# A nanobody against a DUF503 domain-containing protein

The target was a DUF503 domain-containing protein from Planctomycetota: MFTGSARICIHLQGVATLKEKRMIVKSVIGRLKSRFNVSAAEIDRLDNKQMAVLGIAVVSNDRTFTISQLDTILSFIYNDGRFYVGDVKKDVCAFDEF

The starting binder was a nanobody: QVQLVESGGGLVQAGGSLRLSCAASGRTSNIHNMGWFRQAPGKEREFVAVVRWESGSTDYAHSVKGRFTISRDNAKNTVYLQMNSLKPEDTAVYYCAVTIRPSIHVYANYWGQGTQVTVSS

Structure prediction before any mutation:
């Protein structure tokens, strides 16, 4: 079993209120869950109107596929256009039967 | 590997202007966007401005809109930040950022070392 995870810092552009930030974040998470077999959430900076930290996780039986799927999801986030993608941390872990 | 070199920071009186520049070098094929961030003492790094390399479209933080202008020189892989009507609250270390896209699903982010901007009242 392989798991892929990422921590993605996004910086909101032209956002004036926390409500506006939260609407964008909920939209991004909803679009991710609609298009990908992914677990996604806002995991930090929940009260910051200028930025959010997203967490994503995927699972598969193949390391190369797990890496590719994670990169495809990240590319979708990078192309959204409503925010600047800042720091990204990725990890792929093996969880063997033995 | 991408290196970013910022310049143009300094001390200026409130109401004054500064122009920052940032040149990207190294593996700079397929720049996706370049931009500016800033960090004041005791605060988190915050977004200032971005220019999208392909389209030339720009976005700004609400606090700088109308006062700051981001521009680019594609031939030099260089981005500029024109900062007008500077306020003491604009005092920060300003960081250049670049996102490159070496392949359709691969992105990489790089940061400059920062340049100090100090606005005295």
């Amino acid at each position: 079993m392989f798991t892929g995870s990422a921590r993605i810092c996004i910086h909101l552009q032209g956002v004036a209120t926390l409500k506006e930030k939260r609407m964008i974040v909920k939209s991004v998470i909803g679009r991710l869950k609609s298009r990908f077999n992914v677990s996604a959430a806002e995991i930090d900076r929940l009260d910051n109107k200028q930025m959010a930290v997203l967490g994503i996780a995927v699972v598969s039986n193949d390391r190369t596929f797990t890496i590719s799927q994670l990169d495809t999801i990240l590319s979708f986030i990078y192309n959204d256009g409503r925010f600047y993608v800042g720091d990204v941390k990725k990890d792929v872990c093996a969880f063997d039967e033995f | 590997q991408v290196q970013l070199v910022e310049s143009g920071g300094g001390l200026v009186q409130a109401g004054g202007s500064l122009r920052l520049s940032c040149a990207a070098s190294g593996r700079t094929s397929n720049i996706h966007n370049m931009g500016w961030f800033r960090q004041a003492p005791g605060k988190e790094r915050e977004f200032v401005a971005v220019v999208r390399w392909e389209s030339g479209s720009t976005d700004y933080a609400h606090s700088v809109k109308g006062r700051f202008t981001i521009s680019r020189d594609n031939a030099k892989n260089t981005v500029y930040l024109q900062m007008n009507s500077l306020k003491p609250e604009d005092t920060a270390v300003y960081y250049c950022a670049v996102t490159i896209r070496p392949s359709i699903h691969v992105y990489a982010n790089y940061w400059g070392q920062g340049t100090q901007v100090t606005v005295s009242s």

Residues are numbered sequentially along each chain, not by an antibody scheme. All structures and binding effects are computed predictions and may be mistaken.

The binder's CDR3 lay along a target helix, with H105 against D71 and T72, and Y107 resting on S75 and Y78 while hydrogen-bonding to N79. Binder N109 bridged target Y78 and the strand backbone at V85 and G86. Binder N33, F37, F47 and V50 surrounded target Y84, and framework E44 formed a salt bridge with target R45.

## 1. V98->L and Y107->I

Under V98->L and Y107->I, predicted affinity fell steeply from the start. Binder V98 had only grazed target Y84, whereas isoleucine at 107 removed both a ring and a hydroxyl from the helix contact. No reliable binding arrangement emerged, and the start remained the running best.

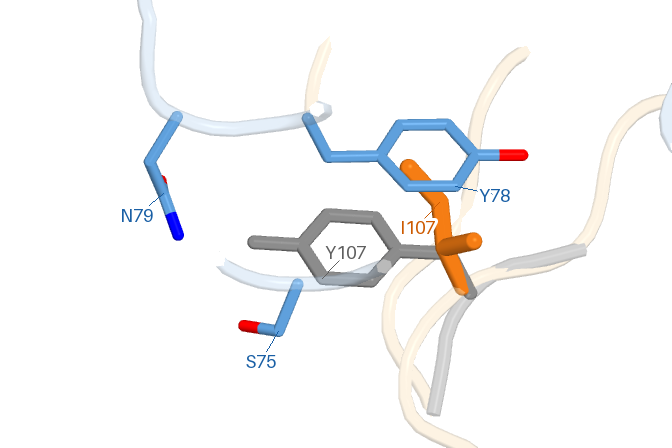
Y107->I overlaid on the earlier pose, with the old side chain gray, the new one orange and target S75, Y78 and N79 blue. These views use one predicted model apiece and draw its polar contacts as dashes; the text counts only contacts that most of the models share.

## 2. V98->I and Y107->V

The binder bearing V98->I and Y107->V was predicted to engage the target far less tightly than the running best. It could not be placed with confidence and was dropped. A short, branched valine probably replaced tyrosine's broad face poorly, although position 98 again changed alongside it.

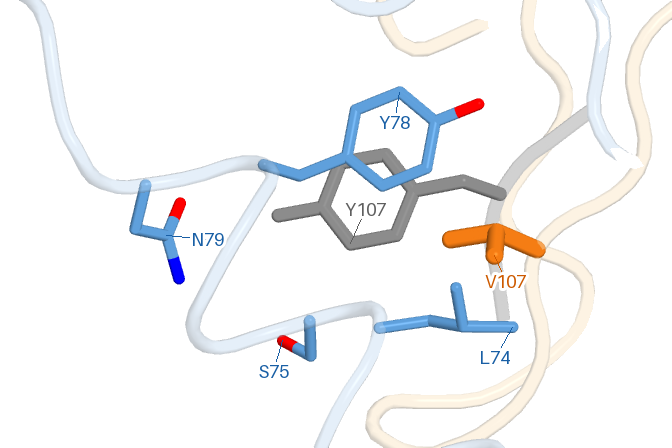
Y107->V beside target L74, S75, Y78 and N79.

## 3. R101->T and H105->N

With R101->T and H105->N, computed binding came out stronger, and this design became the running best. Threonine gave up arginine's glancing contact with target S75 and N79. Asparagine kept histidine's contact with target D71 but exchanged T72 for packing and a hydrogen bond at S75. That may have offset the hydrogen bonds lost from binder I104 to S75 and binder N109 to V85, but neither substitution was tested alone.

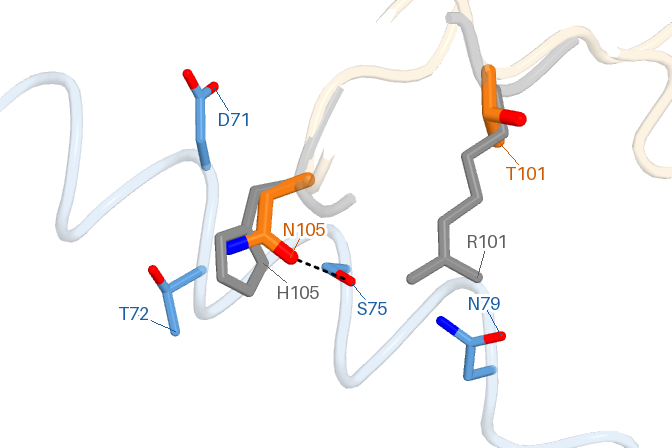
H105->N and R101->T beside target D71, T72, S75 and N79.

## 4. R52->N and N109->S

R52->N with N109->S gave a much worse predicted binder, which had no dependable pose and was discarded. Binder R52 had hydrogen-bonded to the target's G81 backbone, and N109 to Y78 and the G86 backbone. Both replacements were polar but perhaps too short to reach those partners.

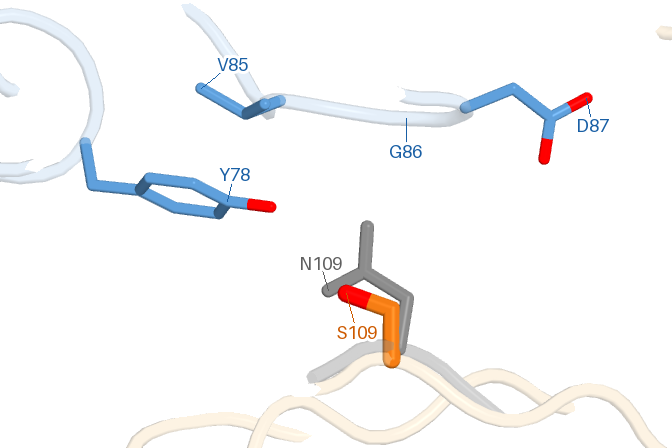
N109->S overlaid on the earlier pose, near target Y78, V85, G86 and D87.

## 5. H32->V, D59->L and V98->Y

Under H32->V, D59->L and V98->Y, modelled affinity dropped sharply, and none was kept. Binder H32 had brushed target Y78 and N79, D59 had rested on Q13, and V98 had grazed Y84. Leucine may have suited the polar glutamine poorly, or tyrosine crowded its neighbours, but no trustworthy complex was available to tell.

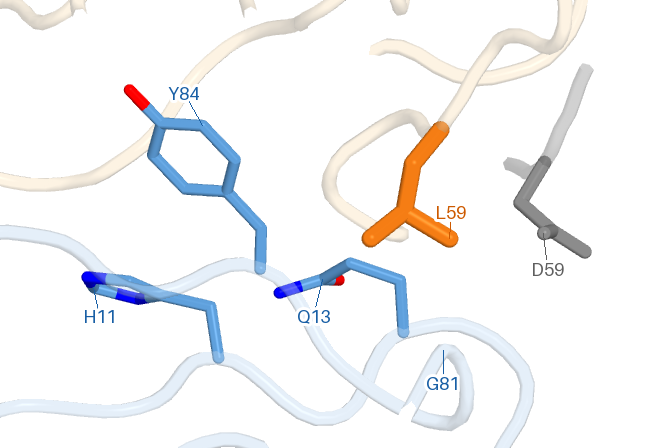
D59->L with target H11, Q13, G81 and Y84.

## 6. V50->N and R52->T

The binder bearing V50->N and R52->T was expected to hold the target far less tightly, and was set aside without a settled pose. Likely costs were a polar amide replacing valine's hydrophobic surface against target Y84, and a threonine unable to match arginine's reach to the target's G81 backbone.

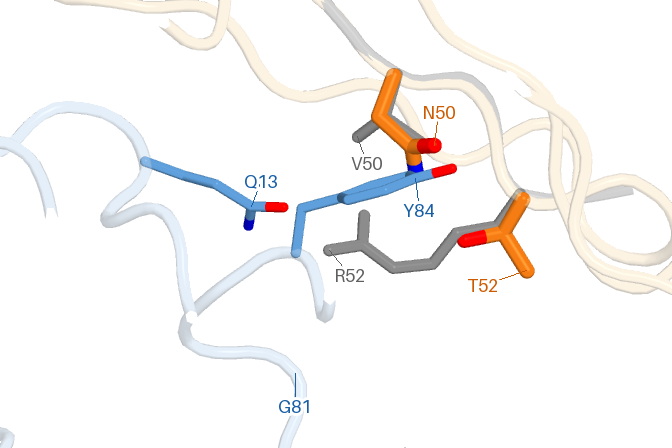
V50->N and R52->T overlaid on the earlier pose, near target Q13, G81 and Y84.

## 7. H32->F and A108->E

With H32->F and A108->E, predicted binding came out far stronger, and both joined the running best. Phenylalanine lay against target Y78 and N79, which histidine had only brushed. Neither alanine nor glutamate at 108 made lasting contact. Fuller aromatic packing is therefore a plausible explanation, though an indirect contribution from glutamate cannot be excluded.

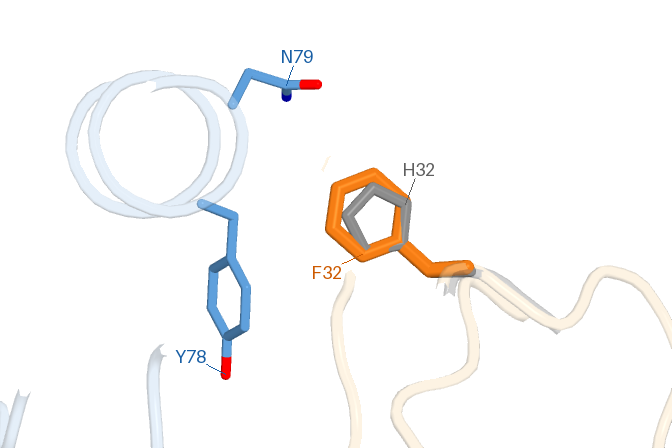
H32->F beside target Y78 and N79.

## 8. R52->G and N109->L

R52->G with N109->L made a far poorer binder in the prediction, with no clear placement, and was dropped. In the running best, R52 now lacked a steady partner, while N109 hydrogen-bonded to target Y78 and the V85 and G86 backbone. Leucine cannot form such bonds, which suggests one cause; glycine may also have loosened CDR2.

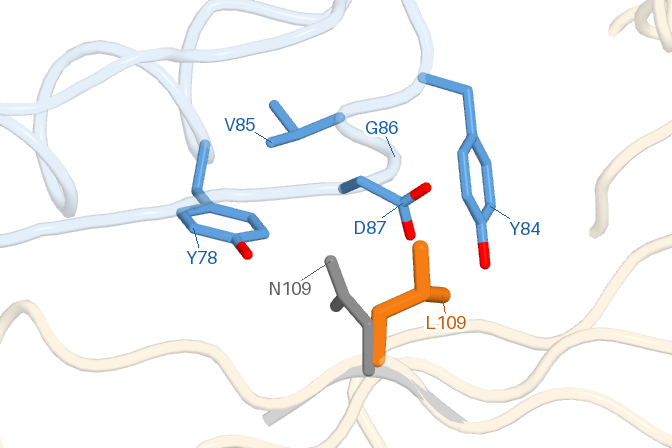
N109->L overlaid on the earlier pose, near target Y78, V85 and G86.

## 9. R52->M, D59->G and Y107->E

Under R52->M, D59->G and Y107->E, computed affinity moved far downward, and the running best stood. Binder R52 had no persistent contact to lose, but glycine removed the side chain that hydrogen-bonded to target Q13, and glutamate put a charge where a ring had covered target S75 and Y78. Either could explain why no convincing complex formed.

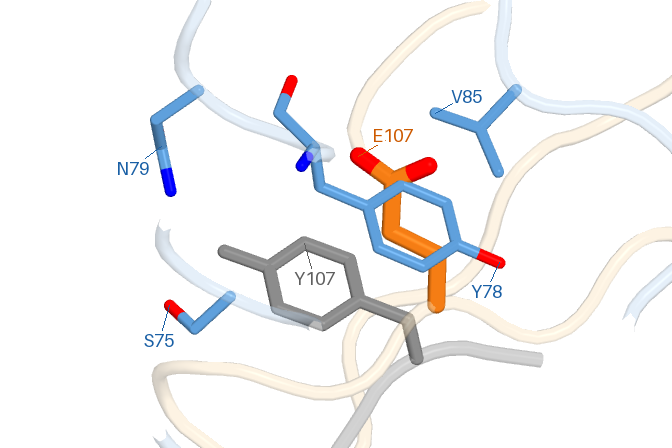
Y107->E overlaid on the earlier pose, near target S75, Y78 and N79.

## 10. N33->Y and Y107->V

The binder bearing N33->Y and Y107->V was predicted to engage much less tightly and was not retained. Tyrosine kept the contact with target Y84, adding Y78 and a hydrogen bond to the V85 backbone. Valine still touched target S75 and Y78, but the hydrogen bonds to S75 and N79 vanished.

Elsewhere, binder F37 shifted from target Y84 to G86, binder Y60 lost its backbone bond with G14, and binder N105 left D71. Binder R45 gained a salt bridge to D87 and binder D59 met Y84, apparently without making up the losses.

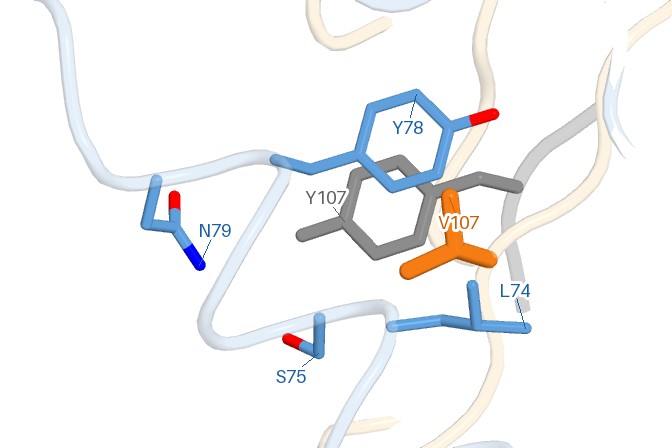
Y107->V with target L74, S75, Y78 and N79.

## 11. P102->L, N105->H and Y107->F

With P102->L, N105->H and Y107->F, modelled binding came out about equal to the running best, which was kept. Position 102 still made no steady contact, and histidine reproduced asparagine's contacts with target D71 and S75. Phenylalanine preserved the packing against target S75 and Y78 without tyrosine's hydrogen bonds, suggesting that the ring mattered more than the hydroxyl.

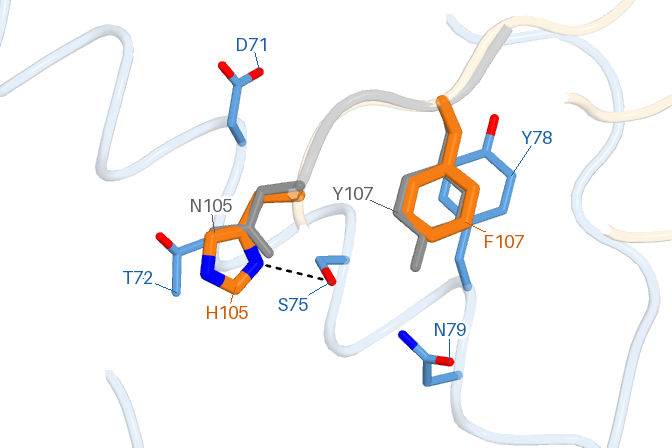
N105->H and Y107->F beside target D71, T72, S75, Y78 and N79.

## 12. F32->L and N109->F

F32->L with N109->F produced a much weaker predicted binder, of uncertain orientation, and neither was adopted. Leucine removed the ring lying on target Y78 and N79. Phenylalanine at 109 could not hydrogen-bond to target Y78, V85 or G86, and may also have been too bulky.

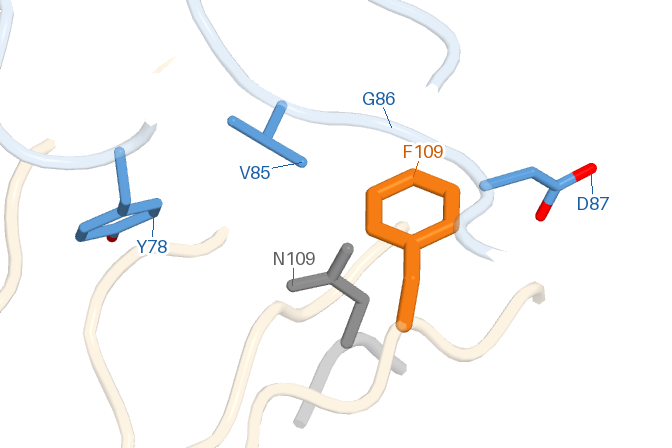
N109->F beside target Y78, V85, G86 and D87.

## 13. F32->Y, N33->K and T99->I

Under F32->Y, N33->K and T99->I, predicted affinity rose, giving a new running best. Tyrosine traded phenylalanine's packing for hydrogen bonds to target N79 and the Y78 backbone. Lysine, like asparagine, leaned on target Y84, and isoleucine reached both Y78 and Y84 where threonine had touched only Y78. Polar anchoring and hydrophobic filling may both have helped.

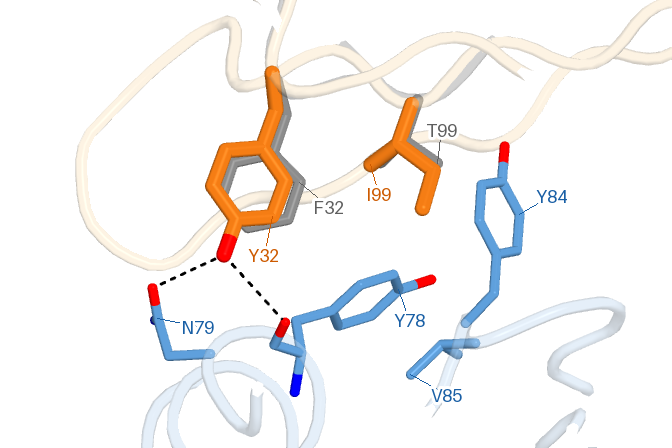
T99->I and F32->Y beside target Y78, N79, Y84 and V85.

## 14. Y32->W, K33->L and Y107->A

The binder bearing Y32->W, K33->L and Y107->A was computed to engage far less tightly, lacked a credible pose and was discarded. Tryptophan removed the hydroxyl near target Y78 and N79, and leucine altered a neighbour of target Y84. Alanine probably left target S75 and Y78 uncovered.

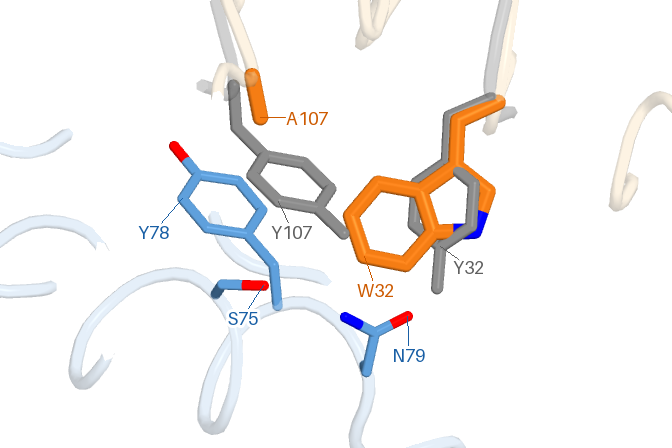
Y107->A and Y32->W overlaid on the earlier pose, near target S75, Y78 and N79.

## 15. N105->H and Y107->M

With N105->H and Y107->M, predicted binding came out weaker, leaving the running best unchanged. Histidine touched target T72 instead of D71 and S75. Methionine still met target S75 and Y78 but lost the N79 bond. Binder Y32 and N109 lost their hydrogen bonds to target Y78, and N109 also that to V85, suggesting that a flexible chain supported this patch less well than a ring.

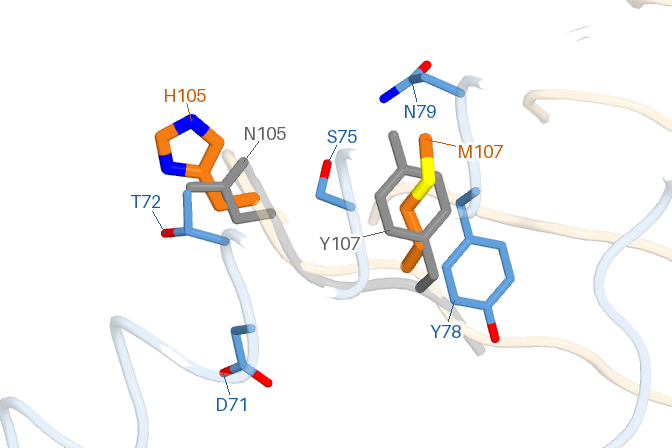
Y107->M and N105->H beside target D71, T72, S75, Y78 and N79.

## 16. I99->G and N105->S

I99->G with N105->S yielded a far worse modelled binder, which could not be reliably positioned and was dropped. Glycine presumably left a gap beside target Y78 and Y84, while serine may have fallen short of asparagine's contacts with target D71 and S75.

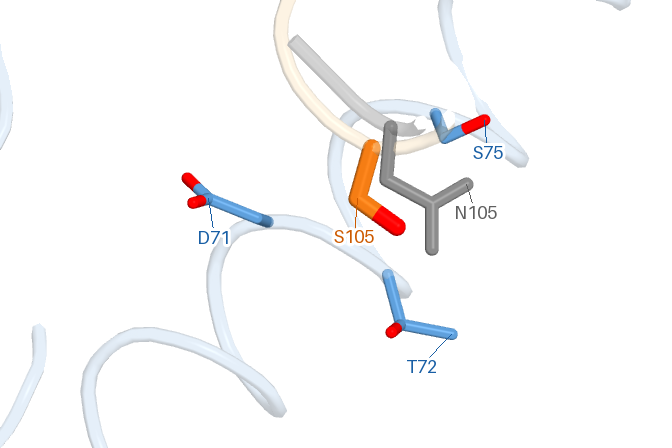
N105->S overlaid on the earlier pose, near target D71, T72 and S75.

## What the target wants from a binder

Design 13 was the overall best, with a confidently modelled interface and far stronger predicted binding than the start. It carried H32->Y, N33->K, T99->I, R101->T, H105->N and A108->E.

Its sequence was: QVQLVESGGGLVQAGGSLRLSCAASGRTSNIYKMGWFRQAPGKEREFVAVVRWESGSTDYAHSVKGRFTISRDNAKNTVYLQMNSLKPEDTAVYYCAVIITPSINVYENYWGQGTQVTVSS

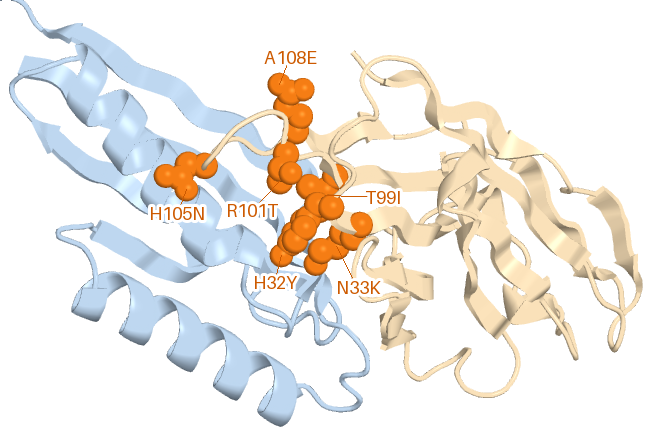
The final complex, with the target pale blue, the binder pale orange and side chains differing from the start as orange spheres.

The predictions favor a binder that encloses target Y78 and Y84 and hydrogen-bonds around them, although substitutions always came in groups, so individual preferences are inferred. Along the helix, they favor tyrosine or phenylalanine at binder positions 32 and 107, and a polar residue at 105 that reaches target S75. Toward the strand, they favor asparagine at binder 109 and isoleucine at 99, with binder K33, F37, F47 and V50 around target Y84 and binder D59 against target Q13.

They disfavor designs that put a nonaromatic residue at 107, replace N109, or strip hydrophobic surface from 50 or 99. Every design that replaced binder R52 also fared much worse, though its intermittent contacts did not explain why.